The target is a putative bacterial 3-methyladenine DNA glycosylase: MPTRQDRAIADVNRTTPTSGGNPLLADAEFPDFLDLTAEEAAEQLLGCFLERTIEGERVVVRIVETEAYDQEDAASHSYRGQTARTEVMFGPAGHLYVYFTYGMHYCCNVVTGVDGYGSAALIRAAEPVTGLQSIEDRRGVTGVGATNGPAKLCQALAVDLDLRGHDLRAEPLKLLRGELGPDEEVTRTTRVGITKATEMARRFYITGNRFVSKPWVA

The starting design is a 69-residue minibinder: MKFEEFLAKYFDINKTSEELLELADEHGGFRPDEDGPLMIRLNELYMEFIKNPDPAKQEEIVKEFKERQ

A model of the two together, with the target as the first chain:
């Protein structure tokens, strides 16, 4: 039976520039689920990859934790409609929404849903696959603390506002289809650090993965 | 002025850059709001503060925030 990766390989020449030297992810297809709801997309992003190219160096991480937000959600940046800050959330799916916080940090989200509707999946944590030394050098730490949180992840991948609105089909940051392993399960639970809509189960993570930012429900 | 200097000067809050990173991780999806945690509200205050380079206006912005607390 063909897998998502088999189909992704078949479609690369039409839609995606070559990744340029990582044979594990060469010809991998861009996900086809990002125009779904934020909840559906956030769950399906688990196991997908972010491939970052920095001055010819390739860093790859595998997404292990996401949160869904949309404009009907009181916890969302988009809840009160579009602003200059949130404009990207209301644009086409598969683009990167980046915001600046705490004076020097960034968090990034993958835009989901239909154009004109403000929804996105926050990438909370990922596990390194390629370029671990580069990741740890940027972070100044080793181990799970390198990428077990959304601002840590942005620092590890050198993601800032220069990538706001970036199309994740293209260099220097690509989102690539991946699958959960046969023994991997998804936990769906409440979101971290919010004070509104706290009962909504809109956080998804790979159960037991050691890079998950908060494996305990708050 | 950097955010950590702002916190120390006006609120006697001493946070390192690494501690602020941990807060960004915790509150990464939270919508900025007057009802939110103090550190989120102070982040929003800081953004307003740095947009207004006039020292008198900056002091007024901080004073008004403190009076609402």

The binder's second helix lies against target His105, Ala151 and Lys152, and the following loop reaches target His77, Tyr99 and Thr195. All three binder helices meet target Tyr102. Residues numbered above 69 always belong to the target, and the rest are the binder's unless stated otherwise.

Every structure and outcome here is a prediction, with nothing measured. Each variant is built from and compared with the baseline, the best design so far.

## Variant 1

Gly29 hydrogen-bonds through its backbone to Tyr99, Phe30 rests on Ile194 and Thr195, and Ile40 grazes Tyr102. What does G29M/F30Q/I40Y do?

Result: It ranks far worse. No reliable binding arrangement is predicted, so there are no contacts to explain why.

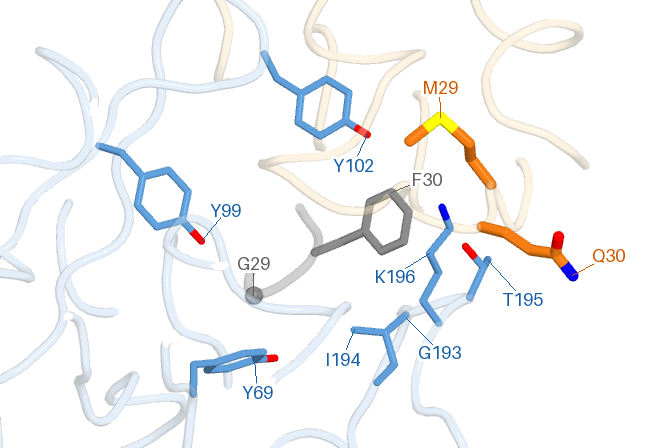
F30Q/G29M overlaid on the earlier pose near target Tyr99 and Thr195, with old side chains gray, new ones orange and target residues blue. Throughout, dashed lines are the polar contacts of just the one model drawn; the discussion ignores those that don't recur across predictions.

## Variant 2

Ala8 has no lasting contact, the Gly28 and Gly29 backbones bond to Tyr99, and Ile40 grazes Tyr102. How does A8K/G28A/G29M/I40Y fare?

Result: It ranks better and becomes the baseline. Met29 nestles against target Tyr69, His77 and Tyr99, while Tyr40 lies against Tyr102 and adds a backbone hydrogen bond. Ala28 keeps its bond, and Lys8 stays free. Covering aromatic surfaces probably helps, though G29M/I40Y also appeared in variant 1, so context matters.

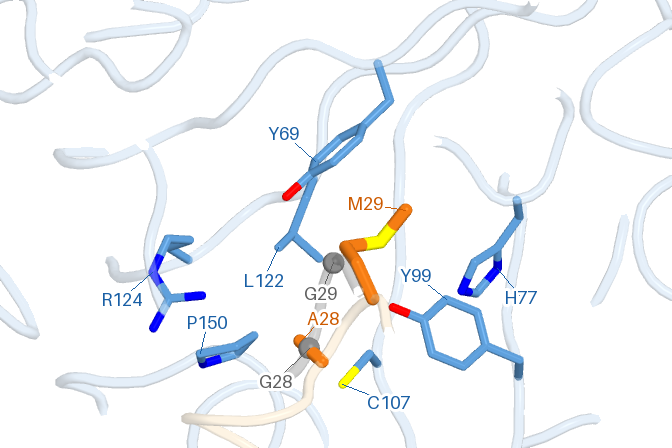
G28A/G29M among target Tyr69, His77 and Tyr99.

## Variant 3

Ala28 bonds to Tyr99, Met29 occupies that aromatic pocket, and Tyr40 meets Tyr102. What follows from A28F/M29P/Y40F?

Result: The variant ranks far worse and cannot be placed with confidence. Phenylalanine may crowd position 28, or proline may distort the loop.

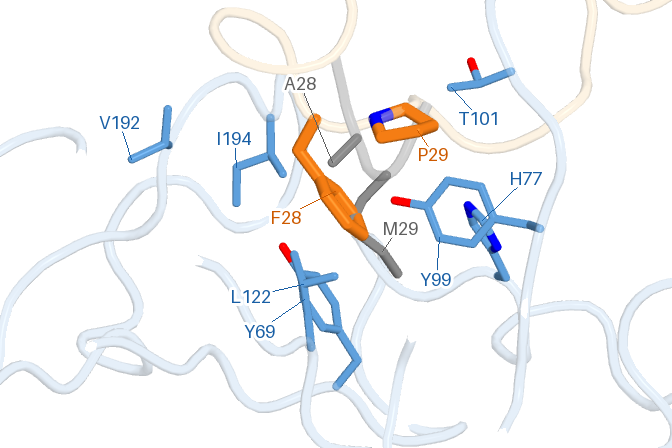
A28F/M29P near target Tyr69, Tyr99 and Leu122.

## Variant 4

Glu22 forms a salt bridge with Lys152. Arg31 bonds to the Ala74 backbone and touches His77, close to the similarly charged Arg80. What about E22D/R31P?

Result: This pair ranks worse. Asp22 hardly reaches Lys152, Pro31 rests on Ala75, and Met29 loses its backbone bond to His77. The lost polar contacts seem to outweigh any relief from charge repulsion.

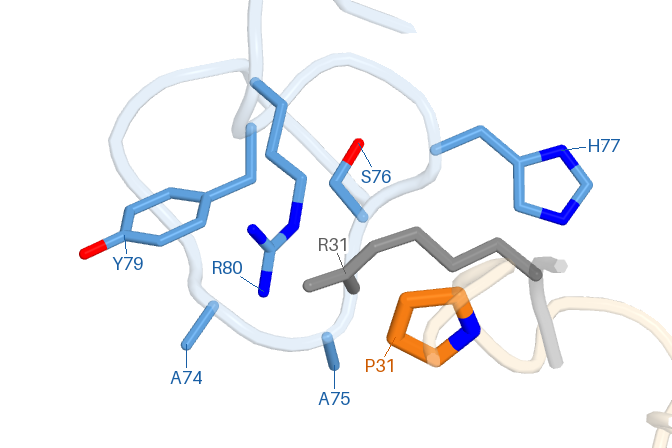
R31P beside target Ala74, Ala75 and Arg80.

## Variant 5

Phe3 touches Tyr102 and Gly103, Met29 sits in the pocket, and Pro32 skims Arg85. Where does F3Y/M29L/P32K land?

Result: It ranks worse. Tyr3 shifts toward Met104, and Lys32 still only skims Arg85. Leu29 keeps the aromatic neighbors, but its backbone bonds to Tyr99 instead of His77. Asp25 loses its bonds to Lys152, suggesting that the binder sits differently.

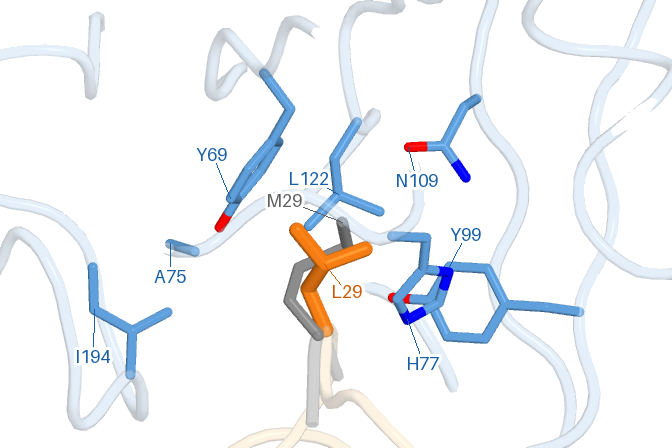
M29L among target Tyr69, His77 and Tyr99.

## Variant 6

Phe3 leans on Tyr102, Ala28 bonds to Tyr99, and Asp33 pairs with Arg80. What happens with F3Q/A28L/D33S?

Result: It ranks far worse, with no dependable pose. Branched leucine may fit position 28 poorly, but the other mutations also remove a ring and a charge.

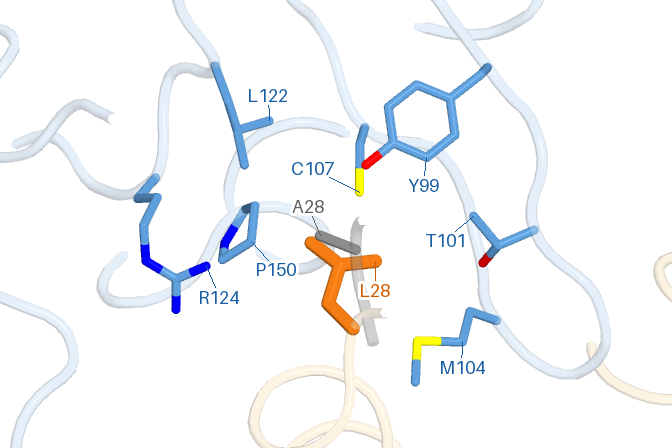
A28L near target Tyr99, Leu122 and Arg124.

## Variant 7

Leu20 touches Tyr102, which Met39 grazes. Leu21 lies against His105, Ala151 and Lys152, and Glu26 pairs with Lys214. How does L20Y/L21F/E26K/M39V compare?

Result: It ranks worse. Tyr20 moves to Met104, Phe21 adds Gln155, and Val39 meets Tyr102. However, Lys26 cannot pair with Lys214, and Asp25 releases Lys152. Those salt bridges may be worth more than the added packing.

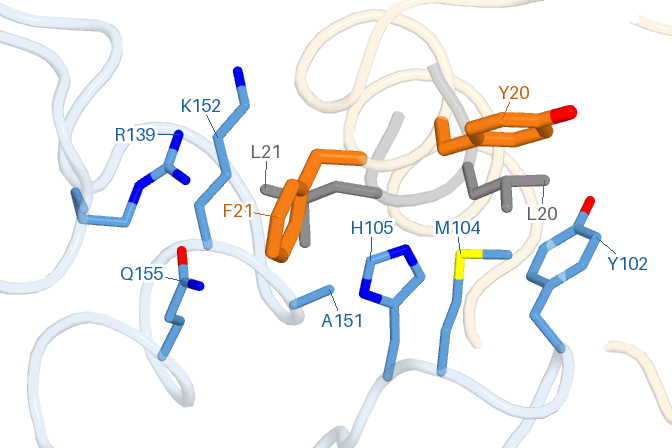
L20Y/L21F near target Met104, His105 and Gln155.

## Variant 8

Leu20 and Leu23 touch Tyr102. Asp25 bonds to the backbones of Ala151 and Lys152 and pairs with that lysine's charge. What does L20F/L23M/D25M bring?

Result: The design ranks far worse, and its placement becomes uncertain. A likely cause is that methionine cannot reproduce the carboxylate's bonds, though the leucines change too.

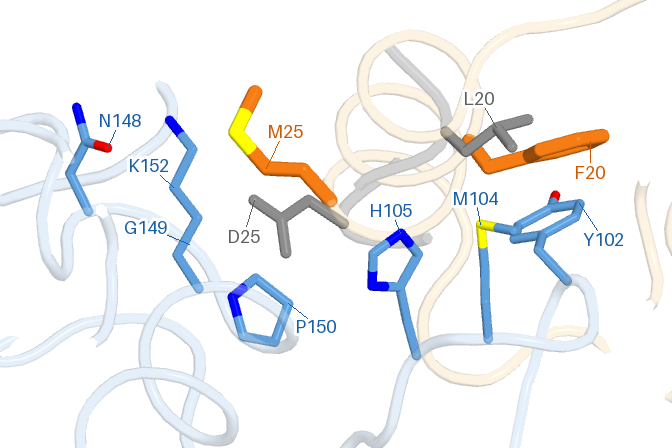
L20F/D25M near target Tyr102, Pro150 and Lys152.

## Variant 9

Ala24 sits against Tyr102 and His105, and Met29 fills the aromatic pocket. What if A24I/M29A redistributes the bulk?

Result: It ranks far worse, and no convincing complex emerges. Isoleucine may be too large at position 24. Alanine would also vacate the pocket, although the starting design docks with glycine there.

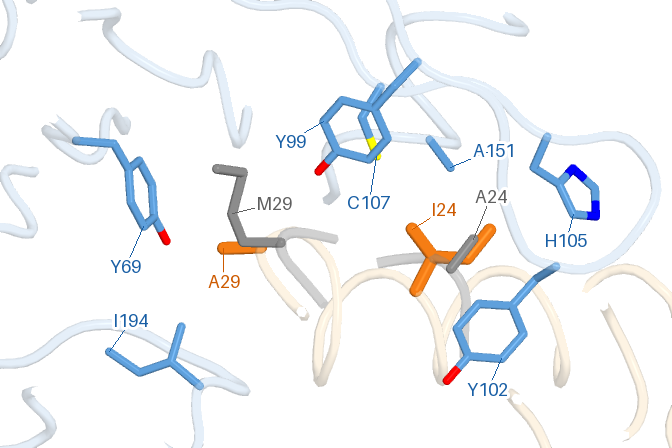
A24I/M29A near target Tyr69, Tyr102 and His105.

## Variant 10

Ala28 bonds to Tyr99, while Arg31 contacts Ala74 and His77. How do the glutamines of A28Q/R31Q perform?

Result: The variant ranks worse, even though Gln28 adds hydrogen bonds to Arg124 and Val192, and Gln31 adds one to Ser76. Loop links from Met29 to His77, Asp33 to Arg80 and Glu34 to Thr195 disappear, perhaps outweighing the gains.

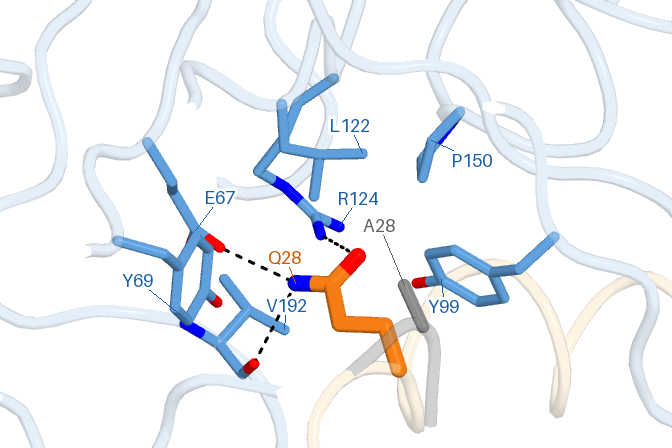
A28Q among target Tyr99, Arg124 and Val192.

## Variant 11

Phe3 and Leu23 rest on Tyr102, and Asp25 holds Ala151 and Lys152. What comes of F3L/L23A/D25Q?

Result: It ranks far worse and has no trustworthy pose. Glutamine can hydrogen-bond but is longer than aspartate and uncharged. That mismatch, or thinner packing around Tyr102, could be responsible.

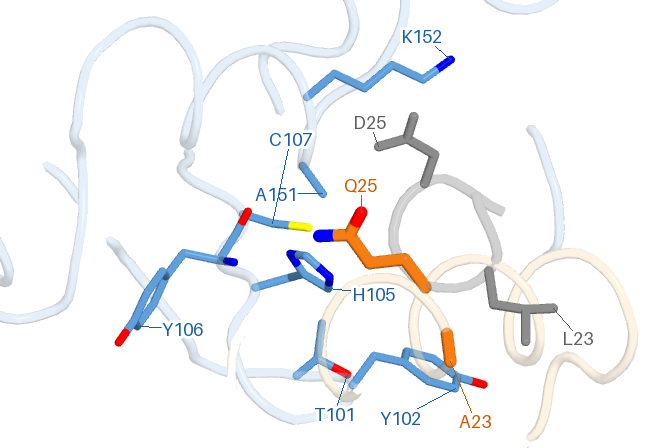
L23A/D25Q overlaid on the earlier pose near target Tyr102, Ala151 and Lys152.

## Variant 12

Glu26 pairs with Lys214, and His27 hydrogen-bonds to Tyr102. What is the effect of E26M/H27F?

Result: This one ranks worse. Met26 only brushes Val192 and Gly193, while Phe27 touches Tyr102 and Gly193 without the hydrogen bond. Nonpolar contact apparently does not replace the polar links.

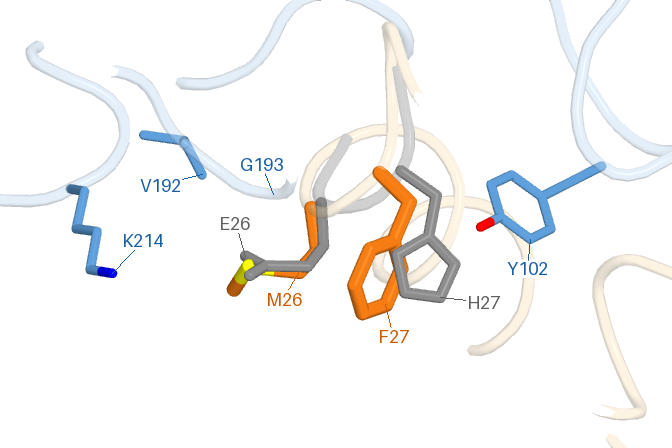
E26M/H27F near target Tyr102, Gly193 and Lys214.

## Variant 13

Leu21 contacts His105, Ala151 and Lys152, Met39 grazes Tyr102, and Met47 lies on Phe100. How does L21H/M39F/M47W do?

Result: It ranks far worse, yet still docks. His21 hydrogen-bonds to His105 and Gln155, Phe39 meets Tyr102, and Trp47 stays on Phe100. Elsewhere, Phe30 leaves Thr195, and Tyr40 and Asn43 lose bonds to Tyr102 and Thr101, respectively. These exchanges do not readily explain so large a drop.

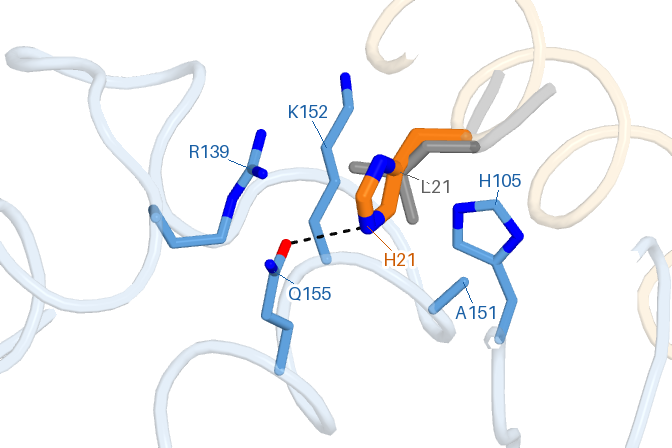
L21H beside target His105, Lys152 and Gln155.

## Variant 14

Leu21 lies against His105, Leu23 against Tyr102, and Arg31 bonds to Ala74. What about L21N/L23Y/R31M?

Result: The combination ranks far worse, without a credible docking. Losing nonpolar packing at position 21 is one possible reason, but the three effects cannot be separated.

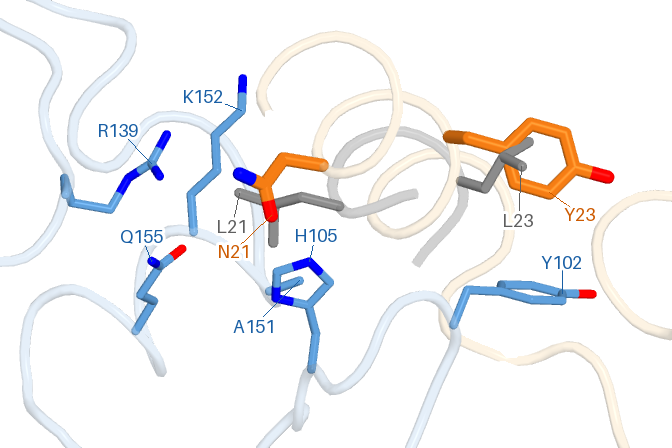
L21N/L23Y near target Tyr102, His105 and Ala151.

## Variant 15

Glu5 and Leu38 make no lasting target contact, while Phe30 touches Thr195 and bonds through its backbone to His77. Where does E5D/F30Q/L38F stand?

Result: It ranks better, and all three mutations enter the baseline. Gln30 hydrogen-bonds to Thr195, as does Asp33, which trades Arg80 for Lys196. Asp5 and Phe38 stay off the target, so the loop's new polar contacts are a plausible, unproven explanation. F30Q also appeared in variant 1, again pointing to context.

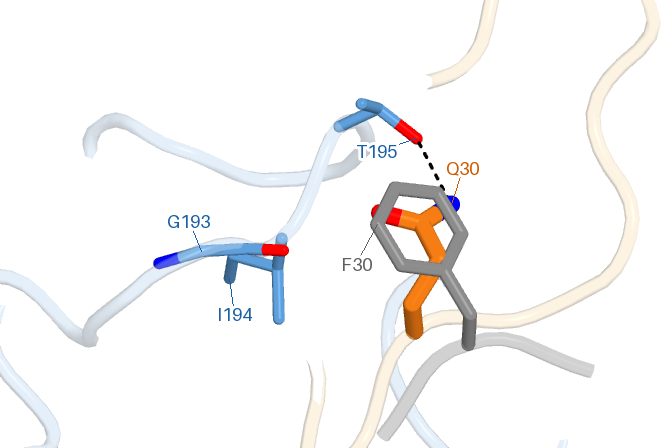
F30Q beside target Gly193, Ile194 and Thr195.

## Variant 16

Asp25 still holds Ala151 and Lys152, and Met39 grazes Tyr102. What does D25H/M39S change?

Result: It ranks far worse, with no secure placement. Since Met39 contributes little direct contact, the likelier cause is replacing a compact anion with a larger, mostly neutral ring.

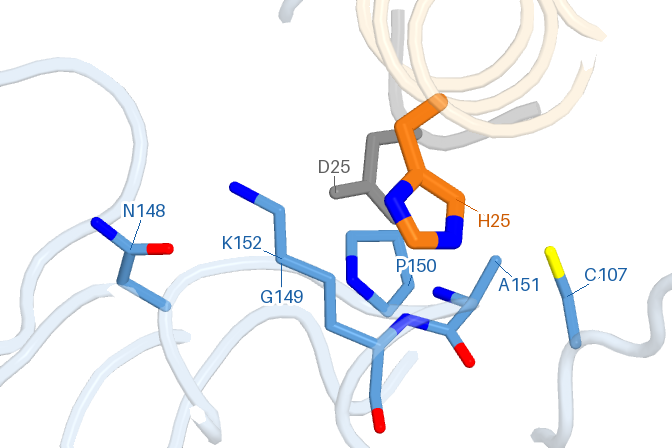
D25H overlaid on the earlier pose near target Pro150, Ala151 and Lys152.

## Variant 17

Ser17 contacts Met104 and His105, Ala24 meets Tyr102 and His105, and Glu26 and Asp33 pair with Lys214 and Lys196, respectively. How does S17M/A24M/E26Y/D33Y fare?

Result: This set ranks far worse and yields no reliable complex. Crowding at position 24 and removal of the acids facing the lysines could both contribute.

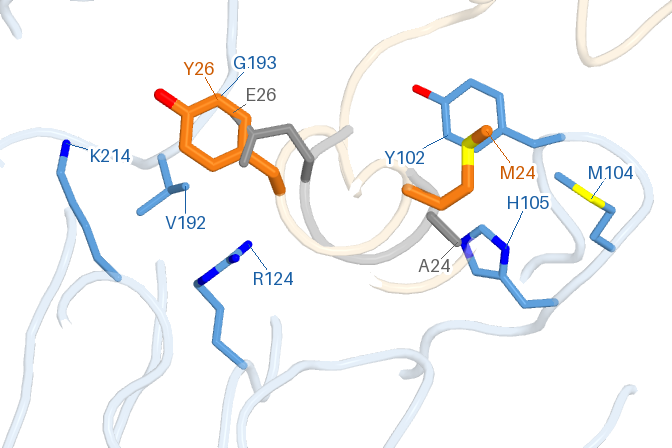
A24M/E26Y near target Tyr102, His105 and Lys214.

## Variant 18

Glu18 forms a salt bridge with Arg139, and Met47 lies on Phe100. What follows from E18D/M47E?

Result: It ranks better and becomes the baseline. Asp18 loses the salt bridge, and Glu47 only brushes Arg85, Phe100 and Thr101. Pro37 gains contact with Thr195 and Tyr46 with Gly103, while Ser17 and Leu21 lose backbone bonds to His105. The contacts do not clearly explain the improvement.

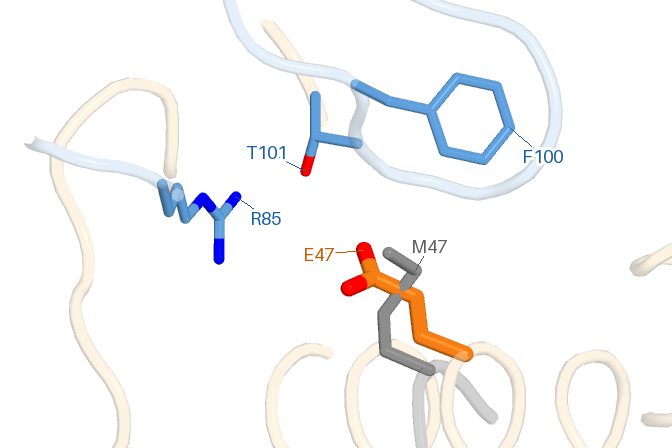
M47E near target Arg85, Phe100 and Thr101.

## What the target wants

The best design overall is variant 18: MKFEDFLKKYFDINKTSDELLELADEHAMQRPDEDGPFMYRLNELYEEFIKNPDPAKQEEIVKEFKERQ

It carries E5D/A8K/E18D/G28A/G29M/F30Q/L38F/I40Y/M47E, ranks far better than the start, and has a confidently predicted interface.

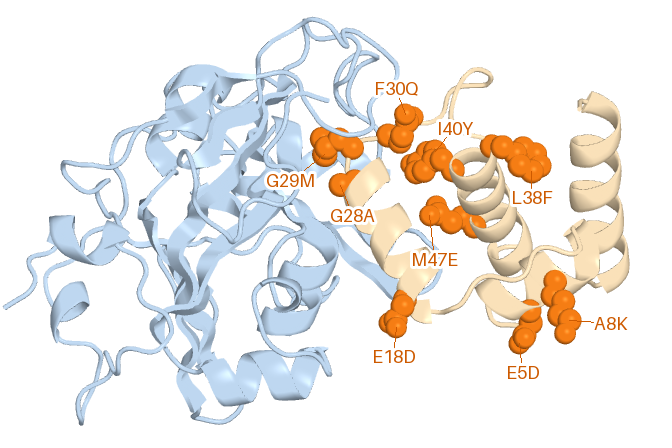
The final complex, with the target pale blue, the binder pale orange and side chains that differ from the start as orange spheres.

Because mutations always come in groups, preferences at single positions are inferences. On the binder's second helix, the predictions favor aspartate at 25 against target Ala151 and Lys152, leucine at 21 and a small alanine at 24. They also favor glutamates at 22 and 26, reaching target Lys152 and Lys214.

In the loop, they favor alanine at 28, flexible methionine at 29 among target Tyr69, His77 and Tyr99, and, in that setting, glutamine at 30 against Thr195. Arg31 bonds to target Ala74, and Asp33 pairs with Lys196. Binder Phe3, Leu23, His27, Tyr40 and Asn43 surround target Tyr102 with packing and hydrogen bonds.

The predictions disfavor combinations that replace Asp25, enlarge positions 24 or 28 beyond alanine, put proline at 29 or 31, or give up the salt bridges to the target's lysines for added bulk.